The target is a 5'-nucleotidase from a Planctomycetota bacterium.

Target sequence: MTEILGLDIGRVIIAGDSGPADTHFFTGDHLRTPPMDGALECIRRLVKDRFGENVHLISKCHSRIARRTREWLAHMQFTETTGIPEDRWHFCKERPDKGPLCKALGITHFVDDRLDNLRHASEAGVGHLYWFKPDGDSPEDAPEHQRVNSWAELVSTLIA

Starting binder sequence: PEEYFTEEEQLEILFKYYYRELKASGDPIAAEIAGMSLSEFLNNSDLKRDFYDFLAEIDIDEVLAAAA

This is the structural model for those sequences.
Amino acid sequence: MTEILGLDIGRVIIAGDSGPADTHFFTGDHLRTPPMDGALECIRRLVKDRFGENVHLISKCHSRIARRTREWLAHMQFTETTGIPEDRWHFCKERPDKGPLCKALGITHFVDDRLDNLRHASEAGVGHLYWFKPDGDSPEDAPEHQRVNSWAELVSTLIA
Amino acid sequence: PEEYFTEEEQLEILFKYYYRELKASGDPIAAEIAGMSLSEFLNNSDLKRDFYDFLAEIDIDEVLAAAA
Repeated sequence: MTEILGLDIGRVIIAGDSGPADTHFFTGDHLRTPPMDGALECIRRLVKDRFGENVHLISKCHSRIARRTREWLAHMQFTETTGIPEDRWHFCKERPDKGPLCKALGITHFVDDRLDNLRHASEAGVGHLYWFKPDGDSPEDAPEHQRVNSWAELVSTLIA
Repeated sequence: PEEYFTEEEQLEILFKYYYRELKASGDPIAAEIAGMSLSEFLNNSDLKRDFYDFLAEIDIDEVLAAAA
């Protein structure tokens, strides 16, 4: 069974919720928006030490944000830094959830900051779910998942 | 085009658009944010998070073009 990692981009790789820099991504100079602390180095470790080339970026966003995200990733030299080529970058703009894409890609481990995305991934058959920097308590009806508050914690969980 | 507006003006346009969409859908958040300035709104991390999720999924260029 091949292990395949799916990663949300917004508020997981791109820091989008914690300061004035996050407004630049929607309306200003998005290239000023910082990466989530530790993200690029930790992703490189996951590629090197567990998943190899089987890492996919999965984002639900419309055309402006998808374009800006691709530009941001290129600006940060994401492929060169992490080893994840551009053909692994997926943007879901016509559907309301990430489930079908997770299923089509065979995602086994999925990381997202939004519980609704984790629920859709679970419904699509993803067995290992990680709620990144959760913004509340886990509801009793949530699918089984692990809560991680940082990239350091996520890596420790995945490479322990 | 979107070059008509400063970064802050664009964000104000998008915030007002968000409010109108919430009212139209009957979302109770509309009442919570009624009368807030953009600055007050963006200082609430939960409200800001929901707003950014909304912005990621709409056609921002189309909304800004309509305001021009």

All structures and binding effects described here are inferred by computation, not observed in experiments.

The first variant, E57->D in binder helix 4, gives a predicted loss. The glutamate lies against target K60 and forms salt bridges with both K60 and target R114. Aspartate, one carbon shorter, keeps only the K60 bridge, and binder D53 also loses contact with R114. Since the charge is unchanged, reach probably matters. E57 stays.

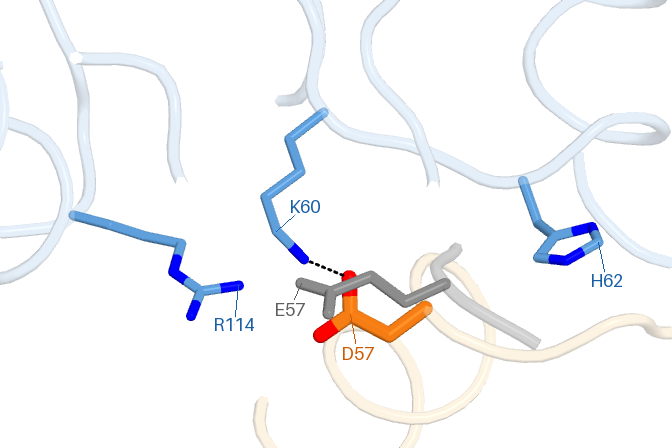
E57->D near target K60, H62 and R114, with the old side chain in gray, the new one in orange and target residues in blue. These views use one predicted model apiece and draw its polar contacts as dashes; the text goes by what most predictions agree on, which may be fewer bonds.

Y52->F, in the same helix, is expected to enhance affinity. Tyrosine rests against target D22 and F26 and hydrogen-bonds to D22. Phenylalanine gives up that bond but touches both residues and adds target T23, while binder Q10 gains a hydrogen bond to target R64. The site seems to value nonpolar contact over the hydroxyl. This variant becomes the working design.

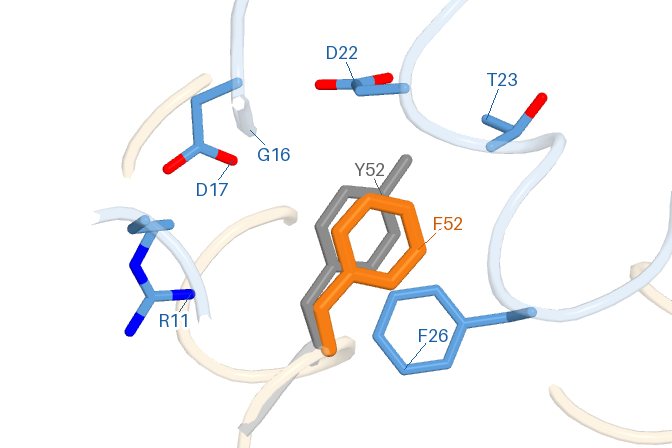
Y52->F, with target residues including D22, T23 and F26.

With I58->H, in the loop after helix 4, the binder is less likely to bind, by the model. Either side chain only grazes target H62. Target I65 trades its contact with binder I60 for one with binder A56, and binder Q10 loses its bond to target R64, but nothing at position 58 itself explains the result. I58 is retained.

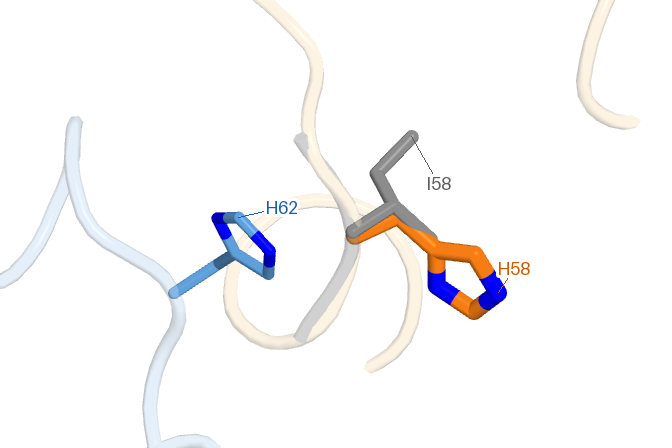
I58->H beside target H62.

R49->M, in helix 4, is predicted to be harmful. Arginine bridges to target D17, D113 and D135, though it sits close to the positive target R11. Methionine still touches R11 and removes that repulsion, but forfeits the bridges. Binder D50 replaces E57 as a partner of target R114, and binder D46 approaches the like-charged target D135. Losing arginine's fit among the aspartates is a plausible cost, and the mutation is dropped.

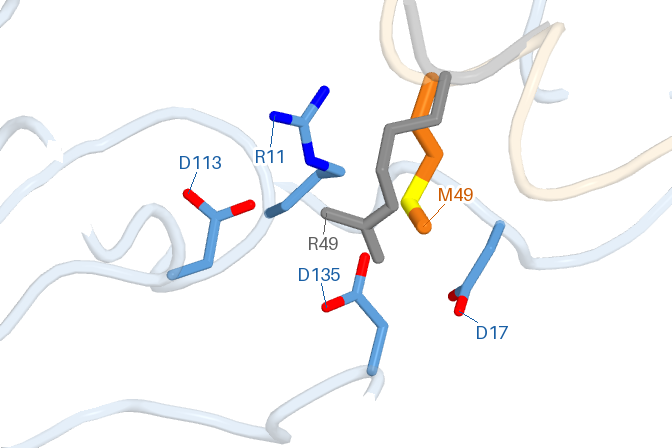
R49->M among target R11, D17, D113 and D135.

D53->I, also in helix 4, brings a large predicted loss. Aspartate pairs with target R11 and R114, charges that a hydrocarbon side chain cannot balance. That may be the cause, but the model cannot place this variant reliably, so its new contacts are unknown. The working design keeps D53.

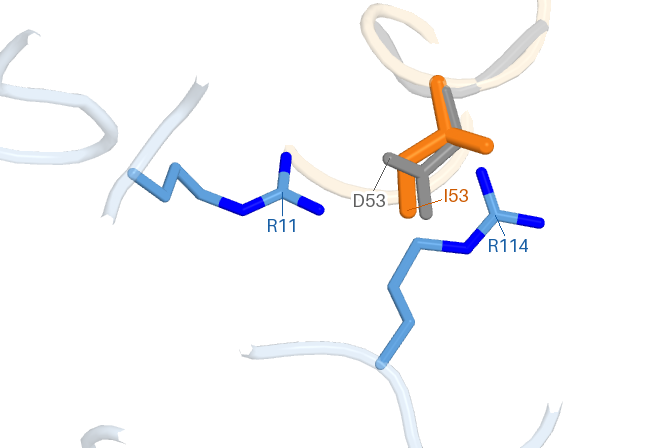
D53->I laid onto the earlier design's pose, with target R11 and R114.

F52->L is predicted to be helpful. Of the ring's target partners, D22, T23 and F26, leucine keeps only F26. Meanwhile binder A56 comes against F26, and binder E2 forms a salt bridge with target R67. The smaller hydrophobic side chain may let the helix settle better, even though it touches less of the target itself. L52 is carried forward.

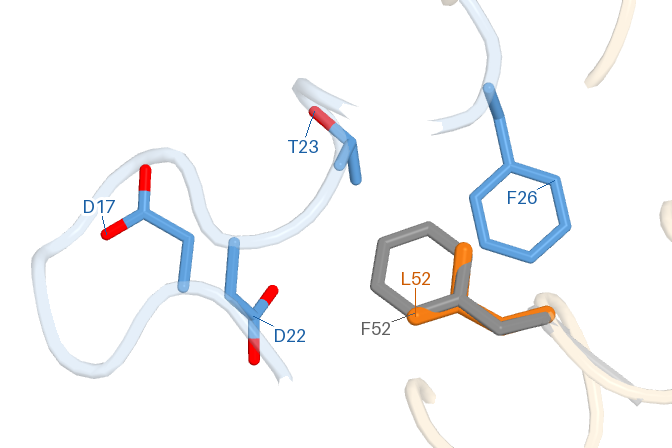
F52->L near target D17, D22, T23 and F26.

E57->D, now on the L52 background, is expected to reduce affinity. Aspartate again holds the salt bridge to target K60 while losing the close packing there and the bridge to target R114. The repeat strengthens the inference that spanning both charges takes glutamate's length, and E57 remains.

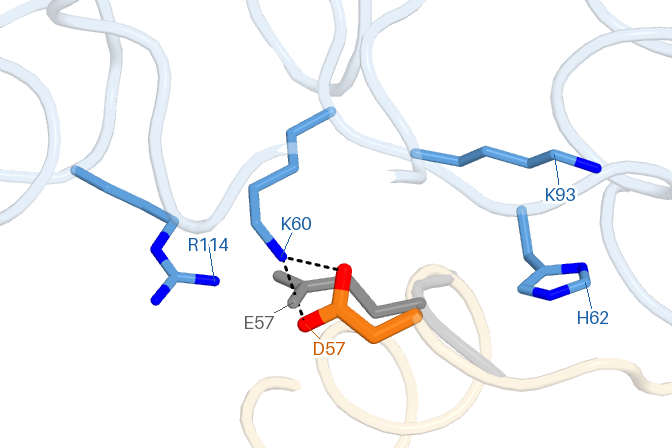
E57->D with target K60, H62, K93 and R114.

E7->L, in helix 1, makes the binder much less likely to bind, by the model. Glutamate hydrogen-bonds to target H24 and lies along H24, T27 and G28. Leucine has no polar tip and touches only G28. Binder E2 also loses contacts with target R64 and R67, and binder Q10 its bond to R64, suggesting that E7 helps position this whole end of the binder. It is kept.

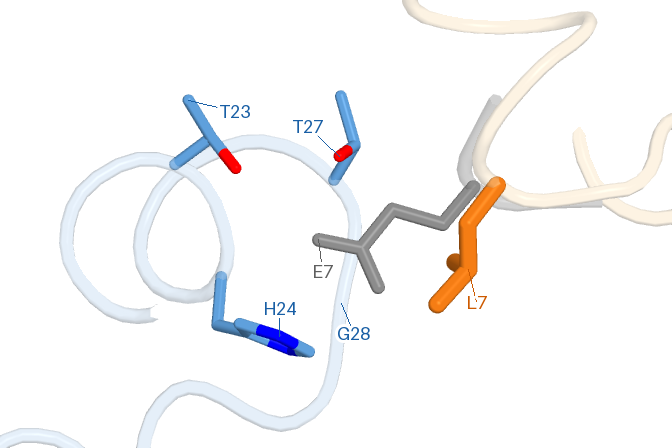
E7->L alongside target T23, H24, T27 and G28.

For I60->Y, in helix 5, the result is a predicted loss. Isoleucine sits against target R64 and I65. Tyrosine keeps both, reaches target F26, and hydrogen-bonds to R64 and the F26 backbone. However, binder E2 loses contacts with target R64 and R67, and binder Q10 no longer bonds to R64. The larger residue may gain its contacts at its neighbors' expense. I60 stays.

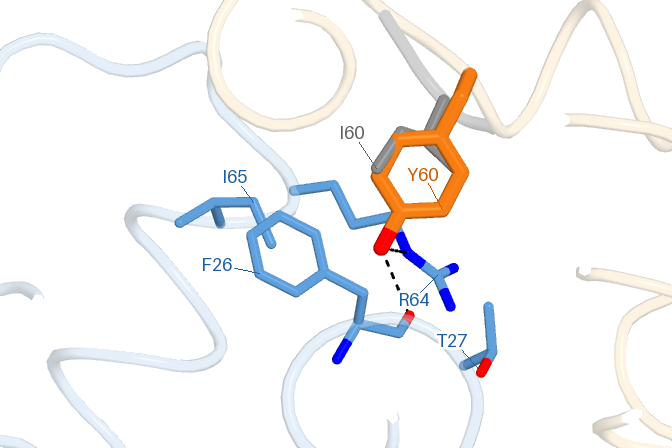
I60->Y with target F26, T27, R64 and I65.

R49->K is expected to reduce affinity sharply. Like arginine in the working design, lysine touches target R11 and bridges to target D113 and D135, and it adds a bond to the D113 backbone. These contacts do not explain the loss. Elsewhere, binder D50 gains a bridge to target R114, but binder D46 nears the negative D135, and binder E2 and Q10 lose contacts with target R64. Positive charge alone appears insufficient, and R49 is retained.

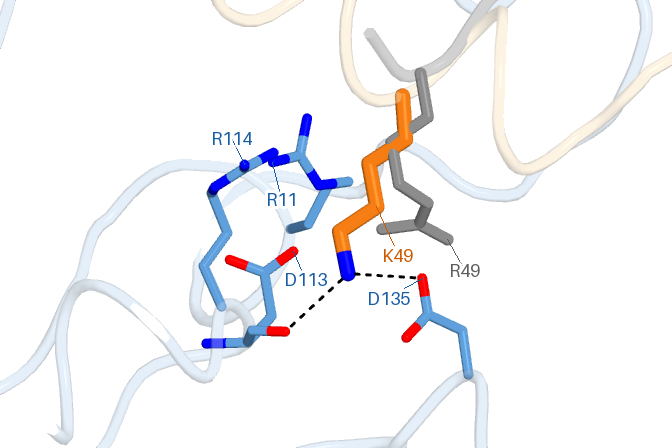
R49->K among target R11, D113, R114 and D135.

S37->T, in a binder loop, is predicted to be harmless, with no clear gain either. Neither serine nor threonine makes lasting contact with the target, so the extra methyl group presumably has little to act on. The working design is unchanged.

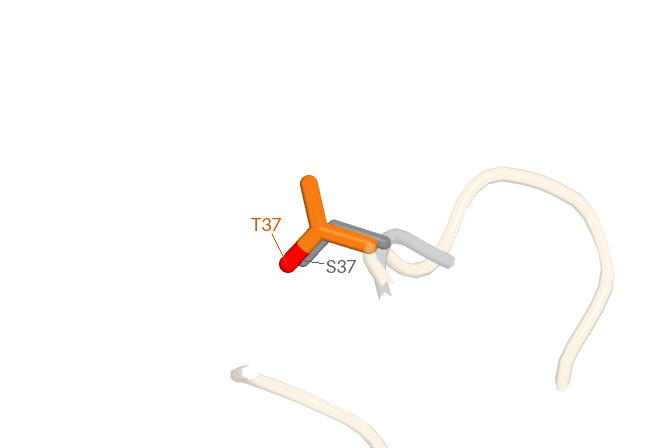
S37->T, with no target residue near enough to be drawn.

K48->R, in helix 4, yields a predicted gain. Lysine contacts only target D22. Arginine bridges to both target D17 and D22, hydrogen-bonds to the backbone of target G19, and lies against G19 and P20. Its broad guanidinium group can engage several oxygens at once, which likely suits this acidic stretch. Binder L42 and L52 also gain contact with target T23, although binder A56 leaves target F26. R48 joins L52 in the working design.

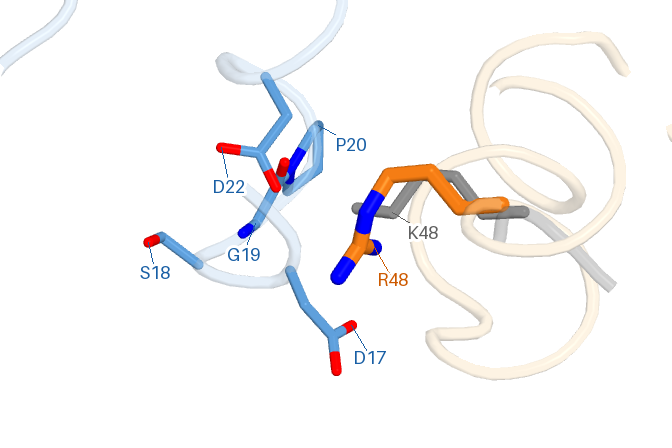
K48->R beside target D17, S18, G19, P20 and D22.

L55->I, further along helix 4, leaves predicted binding about the same. Both isomers rest against target F26, which seems to accept either shape here. Binder D61 loses its packing against target R64 without evident cost. L55 is kept.

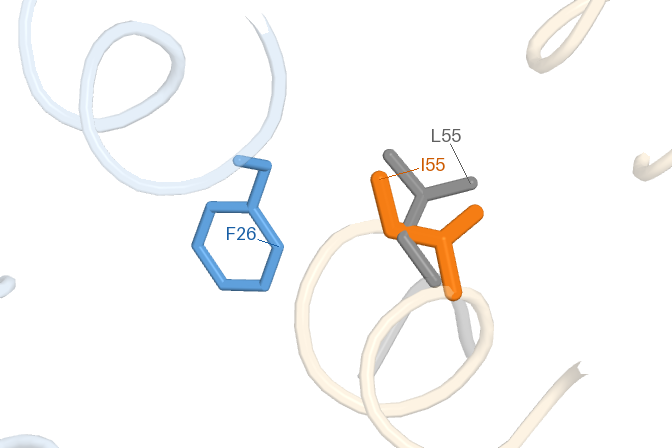
L55->I next to target F26.

D59->Y, in the loop before helix 5, is predicted to be very harmful. Aspartate sits against target H62, whereas tyrosine finds no stable partner and the binder shifts on the target. Binder E7 and Q10 leave target T27, E7 trades target G28 for A21, and binder S45 and D46 engage target R11. The bulky ring may be incompatible with the original seating. D59 remains.

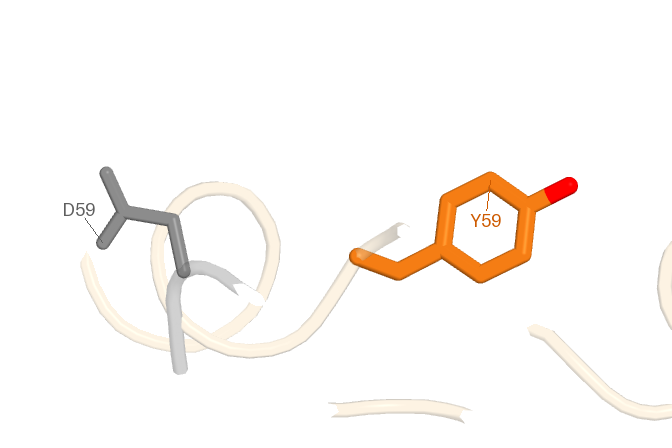
D59->Y with the old binder laid onto the new pose and no target residue near enough to be drawn.

R48->F produces a large predicted loss. The ring covers target G19 and P20 and reaches T23, but cannot reproduce arginine's bridges to target D17 and D22 or its backbone hydrogen bond. Binder L42 and L52 also lose T23, and L52 loses D22. Together with the lysine comparison, this suggests that the polar network matters more than bulk. R48 stays.

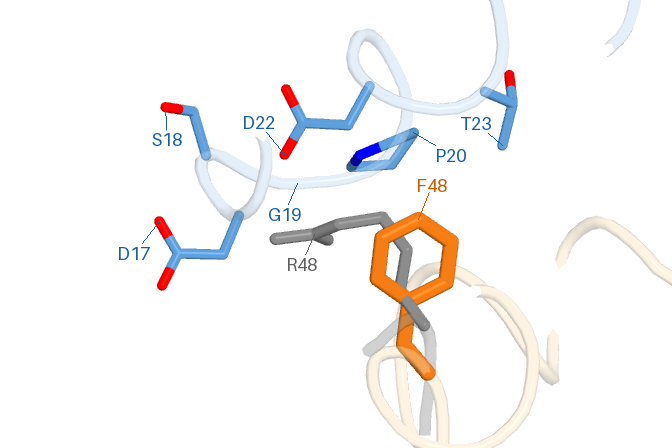
R48->F with target residues including D17, G19, P20, D22 and T23.

With R49->E, binding is less likely, by the model. Arginine here bridges to target D17 and D135. Glutamate still touches target R11, but loses those bridges and puts a negative charge beside D135. Repulsion may contribute, yet lysine also fares badly at this position, so arginine's shape and bonding geometry probably count too. The mutation is not adopted.

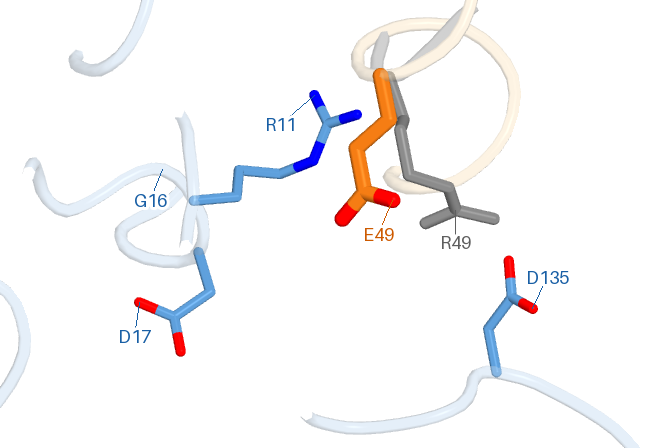
R49->E near target R11, G16, D17 and D135.

L52->I is expected to reduce affinity. Leucine now touches target D22, T23 and F26, and isoleucine loses T23. New contacts from binder R49 to target D113 and from binder I60 to target F26 evidently do not compensate. Branching next to the backbone may fit less well here than at binder position 55. L52 is retained.

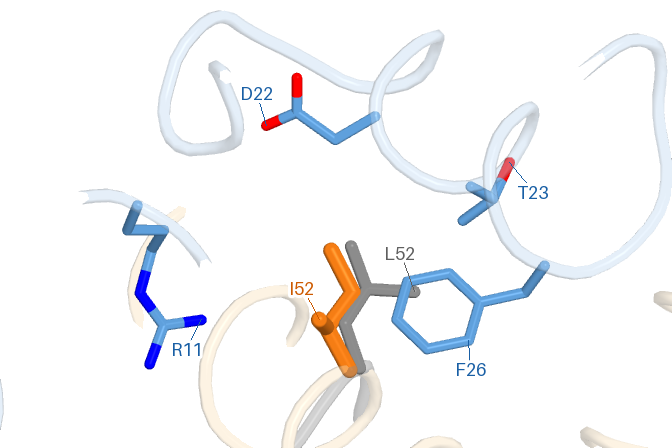
L52->I with target R11, D22, T23 and F26.

I60->Y, now with R48 present, is predicted to be harmful. Tyrosine again keeps isoleucine's contacts with target R64 and I65, reaches target F26, and bonds to R64 and the F26 backbone. Binder A56 regains F26, while binder D46 approaches the like-charged target D135. In both tyrosine variants binder Q10 loses its bond to R64, so competition for that arginine is a possible cause. I60 stays.

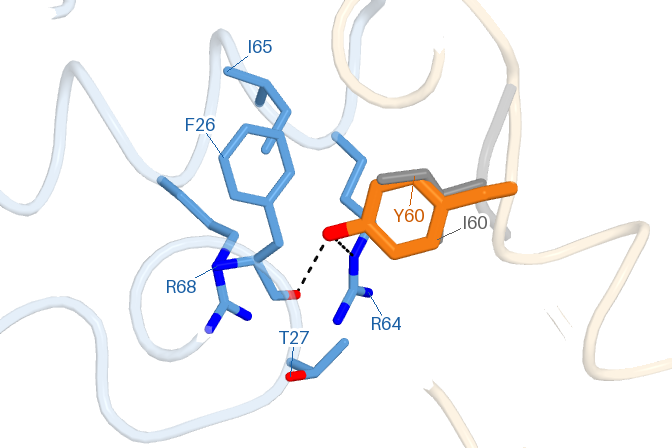
I60->Y among target F26, T27, R64, I65 and R68.

The best design overall carries K48->R/Y52->L, with position 52 reached by way of phenylalanine. By the model, it is far more likely to bind than the starting binder, and its interface is predicted with confidence.

Final binder sequence: PEEYFTEEEQLEILFKYYYRELKASGDPIAAEIAGMSLSEFLNNSDLRRDFLDFLAEIDIDEVLAAAA

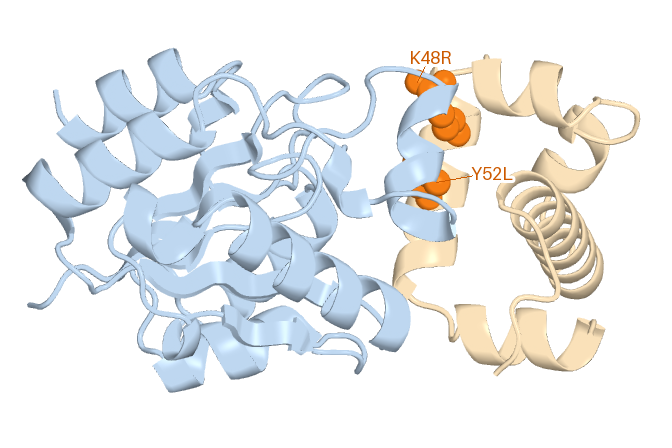
The whole final complex, with the target in pale blue, the binder in pale orange and the side chains changed by K48->R/Y52->L as orange spheres.

Against this target, the predictions favor an interface carried by binder helix 4, with charges matched in both sign and shape. Arginine is preferred at binder position 48, facing target D17 and D22, and at 49, facing target D17 and D135. The target's basic residues call for acids: binder D53 by target R11 and R114, and the longer E57 between target K60 and R114. Around target F26, leucine is favored at binder position 52 over aromatic rings or isoleucine, while position 55 accepts leucine or isoleucine.

On the flanks, the predictions favor binder E7 and Q10 as hydrogen-bond partners for target H24 and R64, the small binder D59 beside target H62, and binder I60 against target R64 and I65. They argue against replacing the charged residues at binder positions 7, 48, 49 and 53 with hydrophobic ones, and against histidine at 58 or tyrosine at 59 or 60. Even swaps that preserve charge, lysine at 48 or 49 and aspartate at 57, are expected to weaken binding.